A binder for this site on a transcriptional regulator from Actinomycetes has to satisfy two kinds of surface at once. A helix offers valine, leucine and threonine side chains to cover, while the neighboring strands and loop carry arginines, a histidine and a tyrosine, whose polar groups are costly to bury without partners.

Target sequence: MRLGHLERSIMETLWQHPDGMFAQQLADALPSKPAVTTVLTVLVRLSHKELVSRHREGRAHLYKATEDRDAFVAESMRVALDQAGDVEAAVMRFVGTVSPEVTAALRAALREHELDGDPR

The starting design, an 89-residue minibinder: MSVYERARELALEYYRRIEEEFGEEGNEELLREIREFIEEVERGELTEDEIEFRADELLESAADYGEPIFRIVAEFARRVERIIRERNQ

Co-folded model of the target and the binder:
Amino acid sequence: MRLGHLERSIMETLWQHPDGMFAQQLADALPSKPAVTTVLTVLVRLSHKELVSRHREGRAHLYKATEDRDAFVAESMRVALDQAGDVEAAVMRFVGTVSPEVTAALRAALREHELDGDPR
Amino acid sequence: MSVYERARELALEYYRRIEEEFGEEGNEELLREIREFIEEVERGELTEDEIEFRADELLESAADYGEPIFRIVAEFARRVERIIRERNQ
Repeated sequence: MRLGHLERSIMETLWQHPDGMFAQQLADALPSKPAVTTVLTVLVRLSHKELVSRHREGRAHLYKATEDRDAFVAESMRVALDQAGDVEAAVMRFVGTVSPEVTAALRAALREHELDGDPR
Repeated sequence: MSVYERARELALEYYRRIEEEFGEEGNEELLREIREFIEEVERGELTEDEIEFRADELLESAADYGEPIFRIVAEFARRVERIIRERNQ
């Protein structure tokens, strides 16, 4: 899943504030100081993508990231693999490009999954 | 024309546009919020900065009414921002 520059900045900020932010607070926190209307438009698009939740508080809304950064990364990886024409080839190439630290993490995660789930 | 008169007339324009294009059914609360904004401006209850803030709040409410209405209210909110910004030039 790809995020534009402002979308990424908003998500990064919301991940740092898990209790949520109002649109005015978010506009003030962003380095580019975008107009509040611009921030609102992007927040609503992110909400339609289910990356942001919104809760009405009076006349304004509190915005939160629906999941943390690691969950977003995991979902992005899954979506990328679903688009592969040949999943085996894509995974082989990916494994060939990652660090030993990532390889160790993959092995550990796969081992843990086998212990918790159906062997099939 | 004053900022107040311009904002009021703009809100009336967008109220009618939403009503005419999408009808009142299913949109009653949003239309009521726009009418409330108009009345607040007419009664002198909002400062110029509060007018912009209230337009942003209307846009947040519009997010519950689907993309076509949201885009219309976003256009309204951007035009209000321009009115306020230009008052200082």

All structures and outcomes here come from computation, not from experiment. Each mutant is built on and compared with the current lead, initially the starting design.

## Mutant 1: Positions 56 and 70

With Asp56Met/Phe70Asp, predicted binding is weaker. In the current lead, Asp56 on helix 3 lies against target Val36 and Leu40, and Phe70 on helix 4 covers target Thr41 and Val44. The mutant cannot be placed reliably. Putting a charge beside a valine is a plausible cost, but the edits are not tested separately.

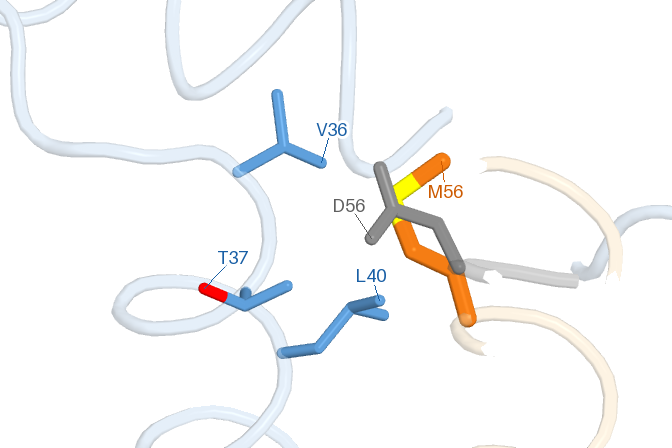
Asp56Met near target Val36, Thr37 and Leu40, with the old side chain gray, the new one orange and target residues blue. Throughout, dashed lines are the polar contacts of just the one model drawn; the discussion ignores those that don't recur across predictions.

## Mutant 2: Position 63

Ala63Asp is expected to hurt. The alanine, on helix 3, touches target Val44, and with aspartate there is no dependable model of the complex. In this background, the carboxylate may lose water without finding a partner.

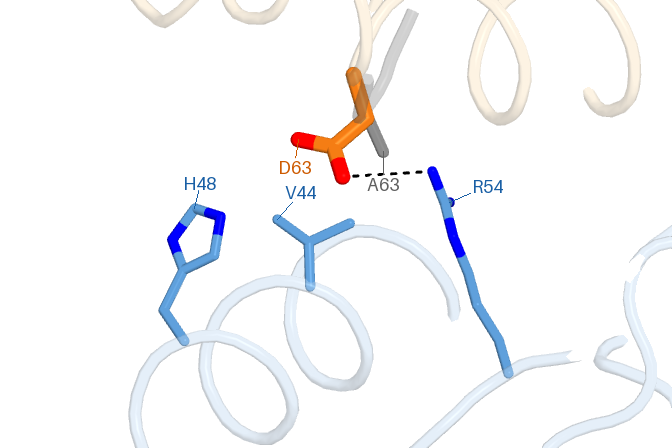
Ala63Asp beside target Val44, His48 and Arg54.

## Mutant 3: Helices 2 and 3

Computed binding goes up with Val41Ile/Asp56His/Glu57Phe/Ala63Asp, which becomes the current lead. Where binder Glu57 touched only target Arg59, Phe57 spreads across target Arg56, Arg59, Ala60 and His61, a surface that plausibly suits a flat ring. Binder His56 stays against target Val36 and Leu40, while Ile41 makes no lasting contact. Binder Phe53 and Arg78 now reach target Arg59 and Thr37, respectively, though Glu60 leaves target Ala60.

Binder Asp63, unfavorable alone, here touches target Val44 and hydrogen-bonds to His48. An edit's effect may therefore depend on its neighbors, and none of these four can take sole credit.

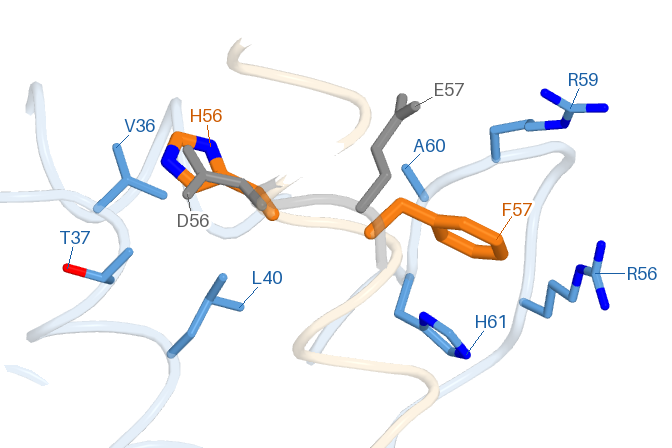
Glu57Phe and Asp56His with target Val36, Leu40, Arg56, Arg59, Ala60 and His61.

## Mutant 4: Position 81

Glu81Tyr is predicted to destabilize the complex severely. The glutamate, on helix 4, hydrogen-bonds to the backbone and side chain of target Thr37. The mutant has no trustworthy placement, probably because a bulky phenol cannot reproduce the carboxylate's grip.

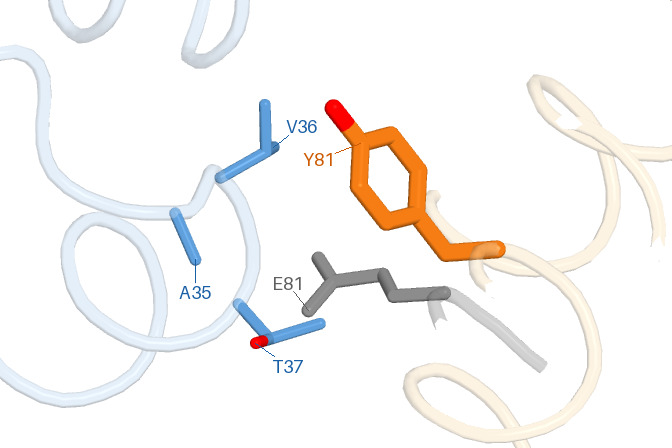
Glu81Tyr next to target Ala35, Val36 and Thr37.

## Mutant 5: Acids and aromatics

Predicted binding is far weaker for Glu40Asp/Phe57Tyr/Phe70Leu/Glu81Met. No reliable complex emerges. The edits alter the ring beside target Arg59, remove the ring over target Thr41 and Val44, and take away the acid that holds target Thr37. Given mutant 4, that last loss is a reasonable suspect.

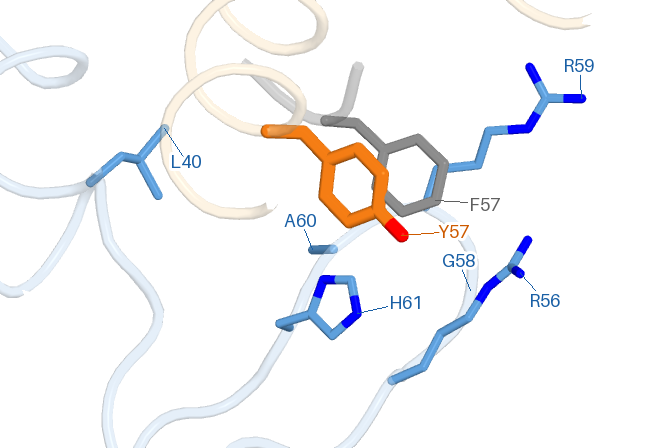
Phe57Tyr, laid onto the earlier design's pose, near target Arg56, Arg59, Ala60 and His61.

## Mutant 6: Acid length

Glu40Asp/Asp64Glu sends computed binding sharply down. Binder Asp64, on helix 3, forms a salt bridge with target Arg54 that the longer glutamate fails to keep here, and binder Phe57 slips off target Ala60. Position 40, on helix 2, has no persistent contact in either design. Conserving charge does not guarantee conserving geometry, although either edit could be responsible.

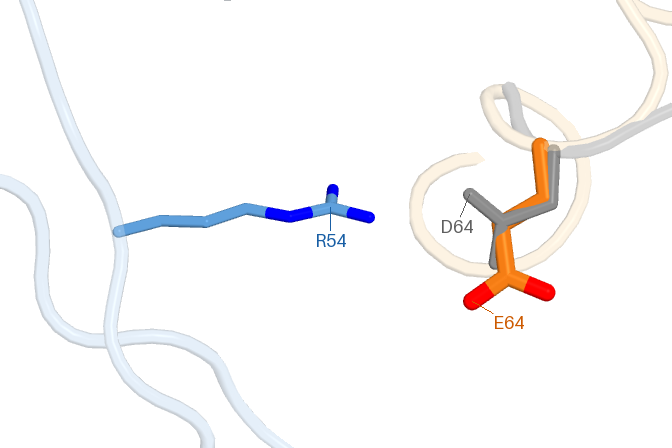
Asp64Glu with target Arg54.

## Mutant 7: Position 30

Leu30Phe is expected to help, and it joins the current lead. Neither side chain at this helix 2 position keeps contact with the target, so the contacts do not explain the gain. Better packing within the binder is one possibility.

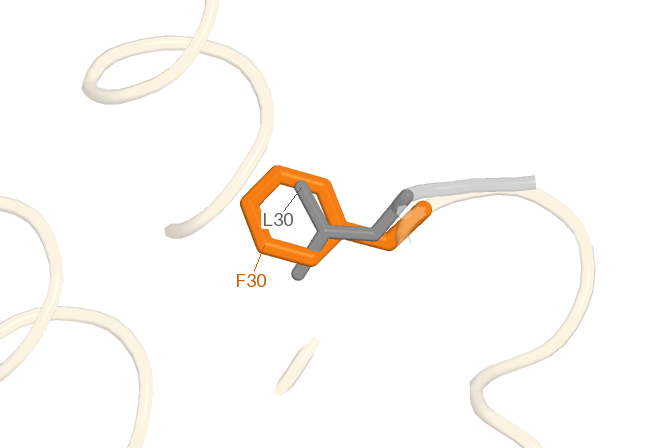
Leu30Phe, with no target residue close enough to draw.

## Mutant 8: Positions 61 and 74

Ser61Asn/Ala74Leu is predicted to stabilize the complex, and both edits are carried forward. On helix 3, Asn61 makes a hydrogen bond to target His61 that serine did not. On helix 4, Ala74 only grazed target Thr41, whereas leucine rests against target Thr37. Binder Glu60 loses its hydrogen bond to target His61, and Phe70 leaves target Thr41. The added reach of one or both new side chains seems to outweigh these losses.

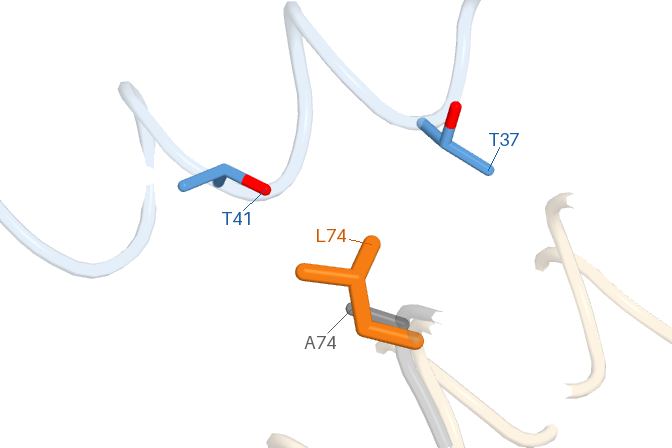
Ala74Leu near target Thr37 and Thr41.

## Mutant 9: Position 37

Phe37Tyr leaves predicted binding about the same and is not kept. Neither ring at this helix 2 position engages the target steadily, so the added hydroxyl has no evident partner there.

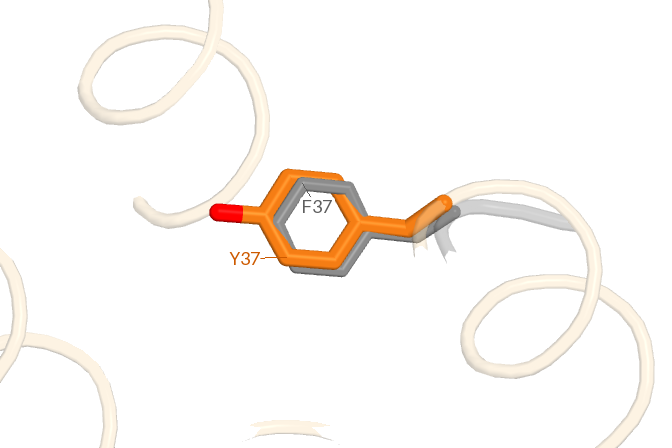
Phe37Tyr, with no target residue near enough to show.

## Mutant 10: Positions 33 and 64

Computed binding hardly moves with Glu33Gln/Asp64Glu, and the current lead stands. On helix 2, Glu33 gives up only a glancing contact with target Arg56. This time Glu64 retains the salt bridge to target Arg54. Read alongside mutant 6, this suggests that keeping the bridge matters more than which acid supplies it.

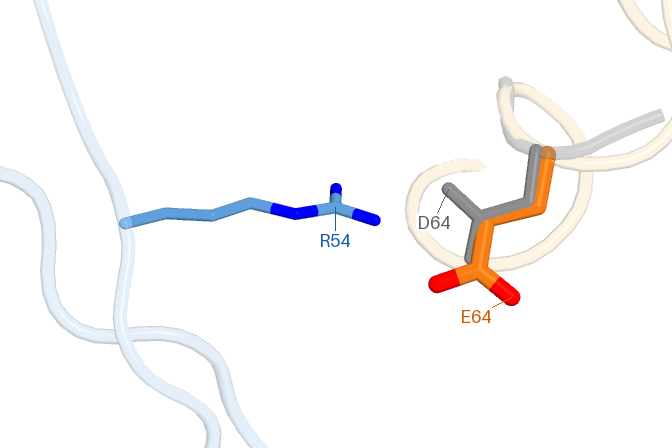
Asp64Glu beside target Arg54.

## Mutant 11: Three acids and a ring

Glu40Asp/Glu60Thr/Asp64Leu/Phe70Tyr is far less likely to bind, by the model. In the current lead, Glu40 now pairs with target Arg59. Binder Glu60, on helix 3, nestles among target Leu40, His61 and Tyr63, with a hydrogen bond to Tyr63 and a backbone hydrogen bond to target Arg54. The mutant has no credible pose, plausibly because threonine is too short for that network and Leu64 cannot form a salt bridge.

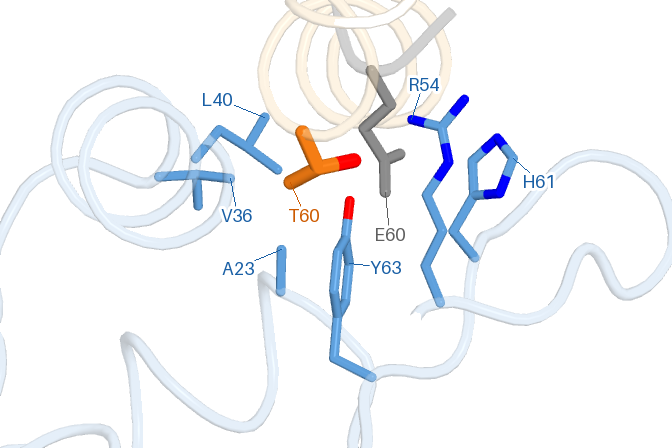
Glu60Thr, laid onto the earlier design's pose, among target Leu40, Arg54, His61 and Tyr63.

## Mutant 12: Redistributing charge

Glu40Gln/Arg54Tyr/Phe57Glu/Glu60Asn is expected to hurt badly. Binder Tyr54 replaces a positive charge near target Arg59 with a hydrogen bond, Glu57 bonds to target His61, and Asn60 bonds to target Arg54, His61 and Tyr63. However, target Arg59 loses its salt bridge from binder Glu40 and its cover from Phe57. New hydrogen bonds, which must compete with water, apparently fail to repay what is lost.

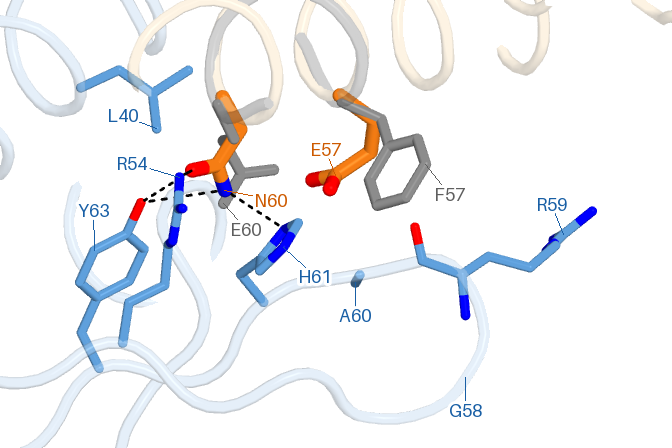
Glu60Asn and Phe57Glu with target Leu40, Arg54, Arg59, His61 and Tyr63.

## Mutant 13: Across three helices

With Glu36Phe/Phe53Gln/Asn61Leu/Glu81Arg, computed binding falls steeply. In the current lead, Glu36 on helix 2 forms a salt bridge with target Arg59, Phe53 leans on that arginine, and Asn61 and Glu81 bond to target His61 and Thr37, respectively. The mutant's placement is uncertain, so blame cannot be assigned, but the result again fits a need for Glu81.

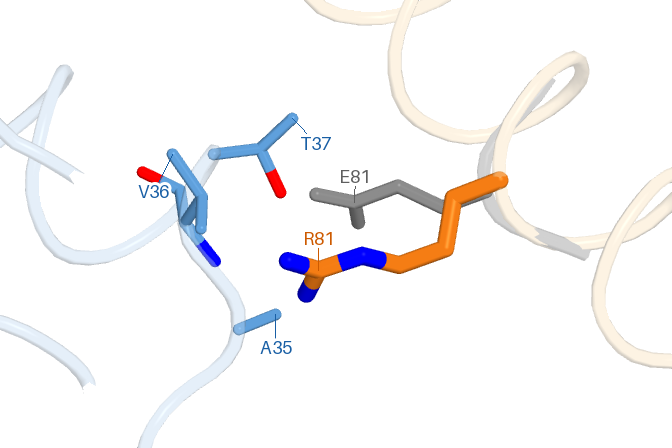
Glu81Arg, laid onto the earlier design's pose, near target Ala35, Val36 and Thr37.

## Mutant 14: Two phenylalanines

Phe22Leu/Phe53Gln makes little difference to predicted binding and is not adopted. Position 22, on helix 1, has no regular target contact. On helix 3, Gln53 gives up the ring's contact with target Arg59, which therefore looks dispensable.

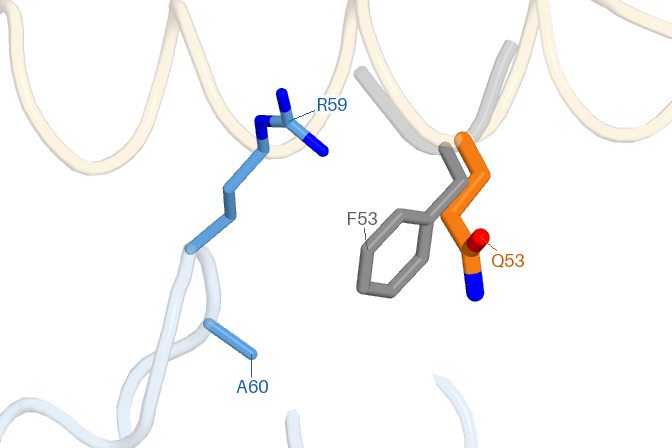
Phe53Gln beside target Arg59 and Ala60.

## Mutant 15: Mostly helix 3

Computed binding is essentially unchanged by Phe53Gln/Phe57Asp/Asp63Ala/Ile72Val, so the current lead stays. Binder Asp57 touches only target Arg59, Ala63 loses the bond to target His48, Gln53 just brushes target Gln24, and position 72 remains out of contact. Meanwhile, binder Glu33 gains a salt bridge to target Arg56, and Glu60 takes over from Asn61 in bonding to target His61. These gains may offset the losses.

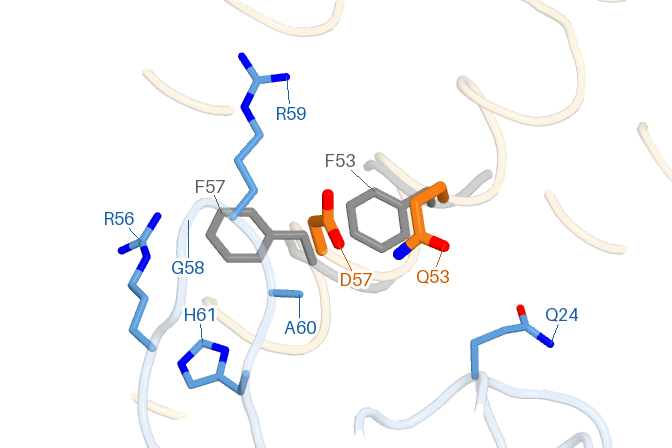
Phe57Asp and Phe53Gln with target Gln24, Arg56, Arg59 and His61.

## Mutant 16: Positions 63 and 70

Asp63Lys/Phe70Tyr is predicted to destabilize the complex. Both positions still touch target Val44, and binder Glu81 gains a bond to the backbone of target Val36, but the bond to target His48 disappears. Since mutant 15 tolerates that loss, the likelier costs are a positive charge near an arginine-rich surface or a hydroxyl beside a nonpolar one.

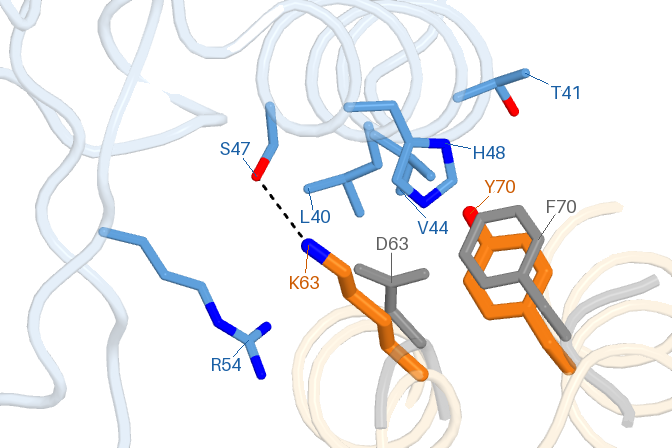
Asp63Lys and Phe70Tyr near target Thr41, Val44, His48 and Arg54.

## Mutant 17: Charge and bulk

Predicted binding is weaker with Glu36Phe/Glu40Gln/Arg54Met/Leu74Phe. Binder Met54 removes a like charge beside target Arg59, but the salt bridges from Glu36 and Glu40 to that arginine also vanish. Binder Phe74 still meets target Thr37, to which Arg78 adds a hydrogen bond. The lost charge pairing is the most plausible cause.

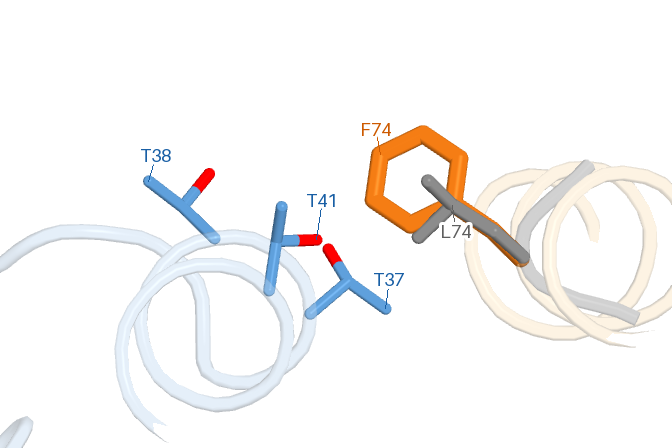
Leu74Phe with target Thr37, Thr38 and Thr41.

## The resulting design

The best design overall is mutant 8, which carries Leu30Phe/Val41Ile/Asp56His/Glu57Phe/Ser61Asn/Ala63Asp/Ala74Leu. Its predicted binding is far stronger than the starting design's, and its interface is modelled with confidence.

Final sequence: MSVYERARELALEYYRRIEEEFGEEGNEEFLREIREFIEEIERGELTEDEIEFRAHFLLENADDYGEPIFRIVLEFARRVERIIRERNQ

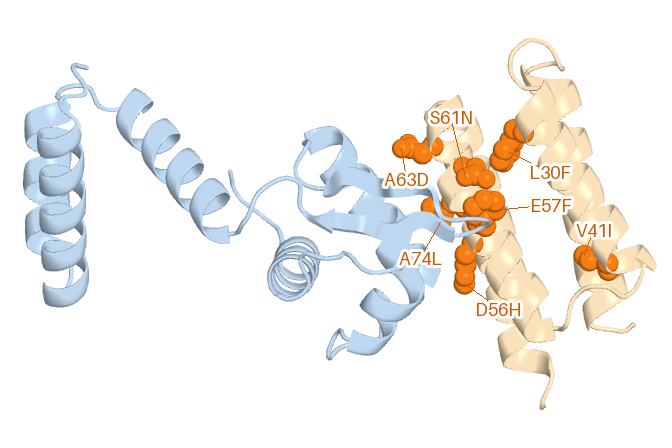
The whole final complex, with the target pale blue, the binder pale orange and side chains that differ from the start as orange spheres.

The predictions favor acids placed against this target's polar groups. The clearest case is binder Glu81 at target Thr37. Combined edits also support binder Glu60 beside target His61 and Tyr63, an acid at 64 that reaches target Arg54, and Glu36 and Glu40 at target Arg59.

Around these anchors, the predictions favor nonpolar cover for the target helix, with binder Leu59, Phe70 and Leu74 over target Thr37, Leu40 and Val44. Binder His56, Phe57, Asn61 and Asp63 belong to favorable combinations, though 57 and 63 can change when other contacts rearrange. Phe30 is expected to help without any steady contact, while Phe53 appears optional.

The changes to avoid, by the model, are replacing Glu81, stripping the acids that face the target's arginines, and adding charge near target Val44 without a partner to receive it.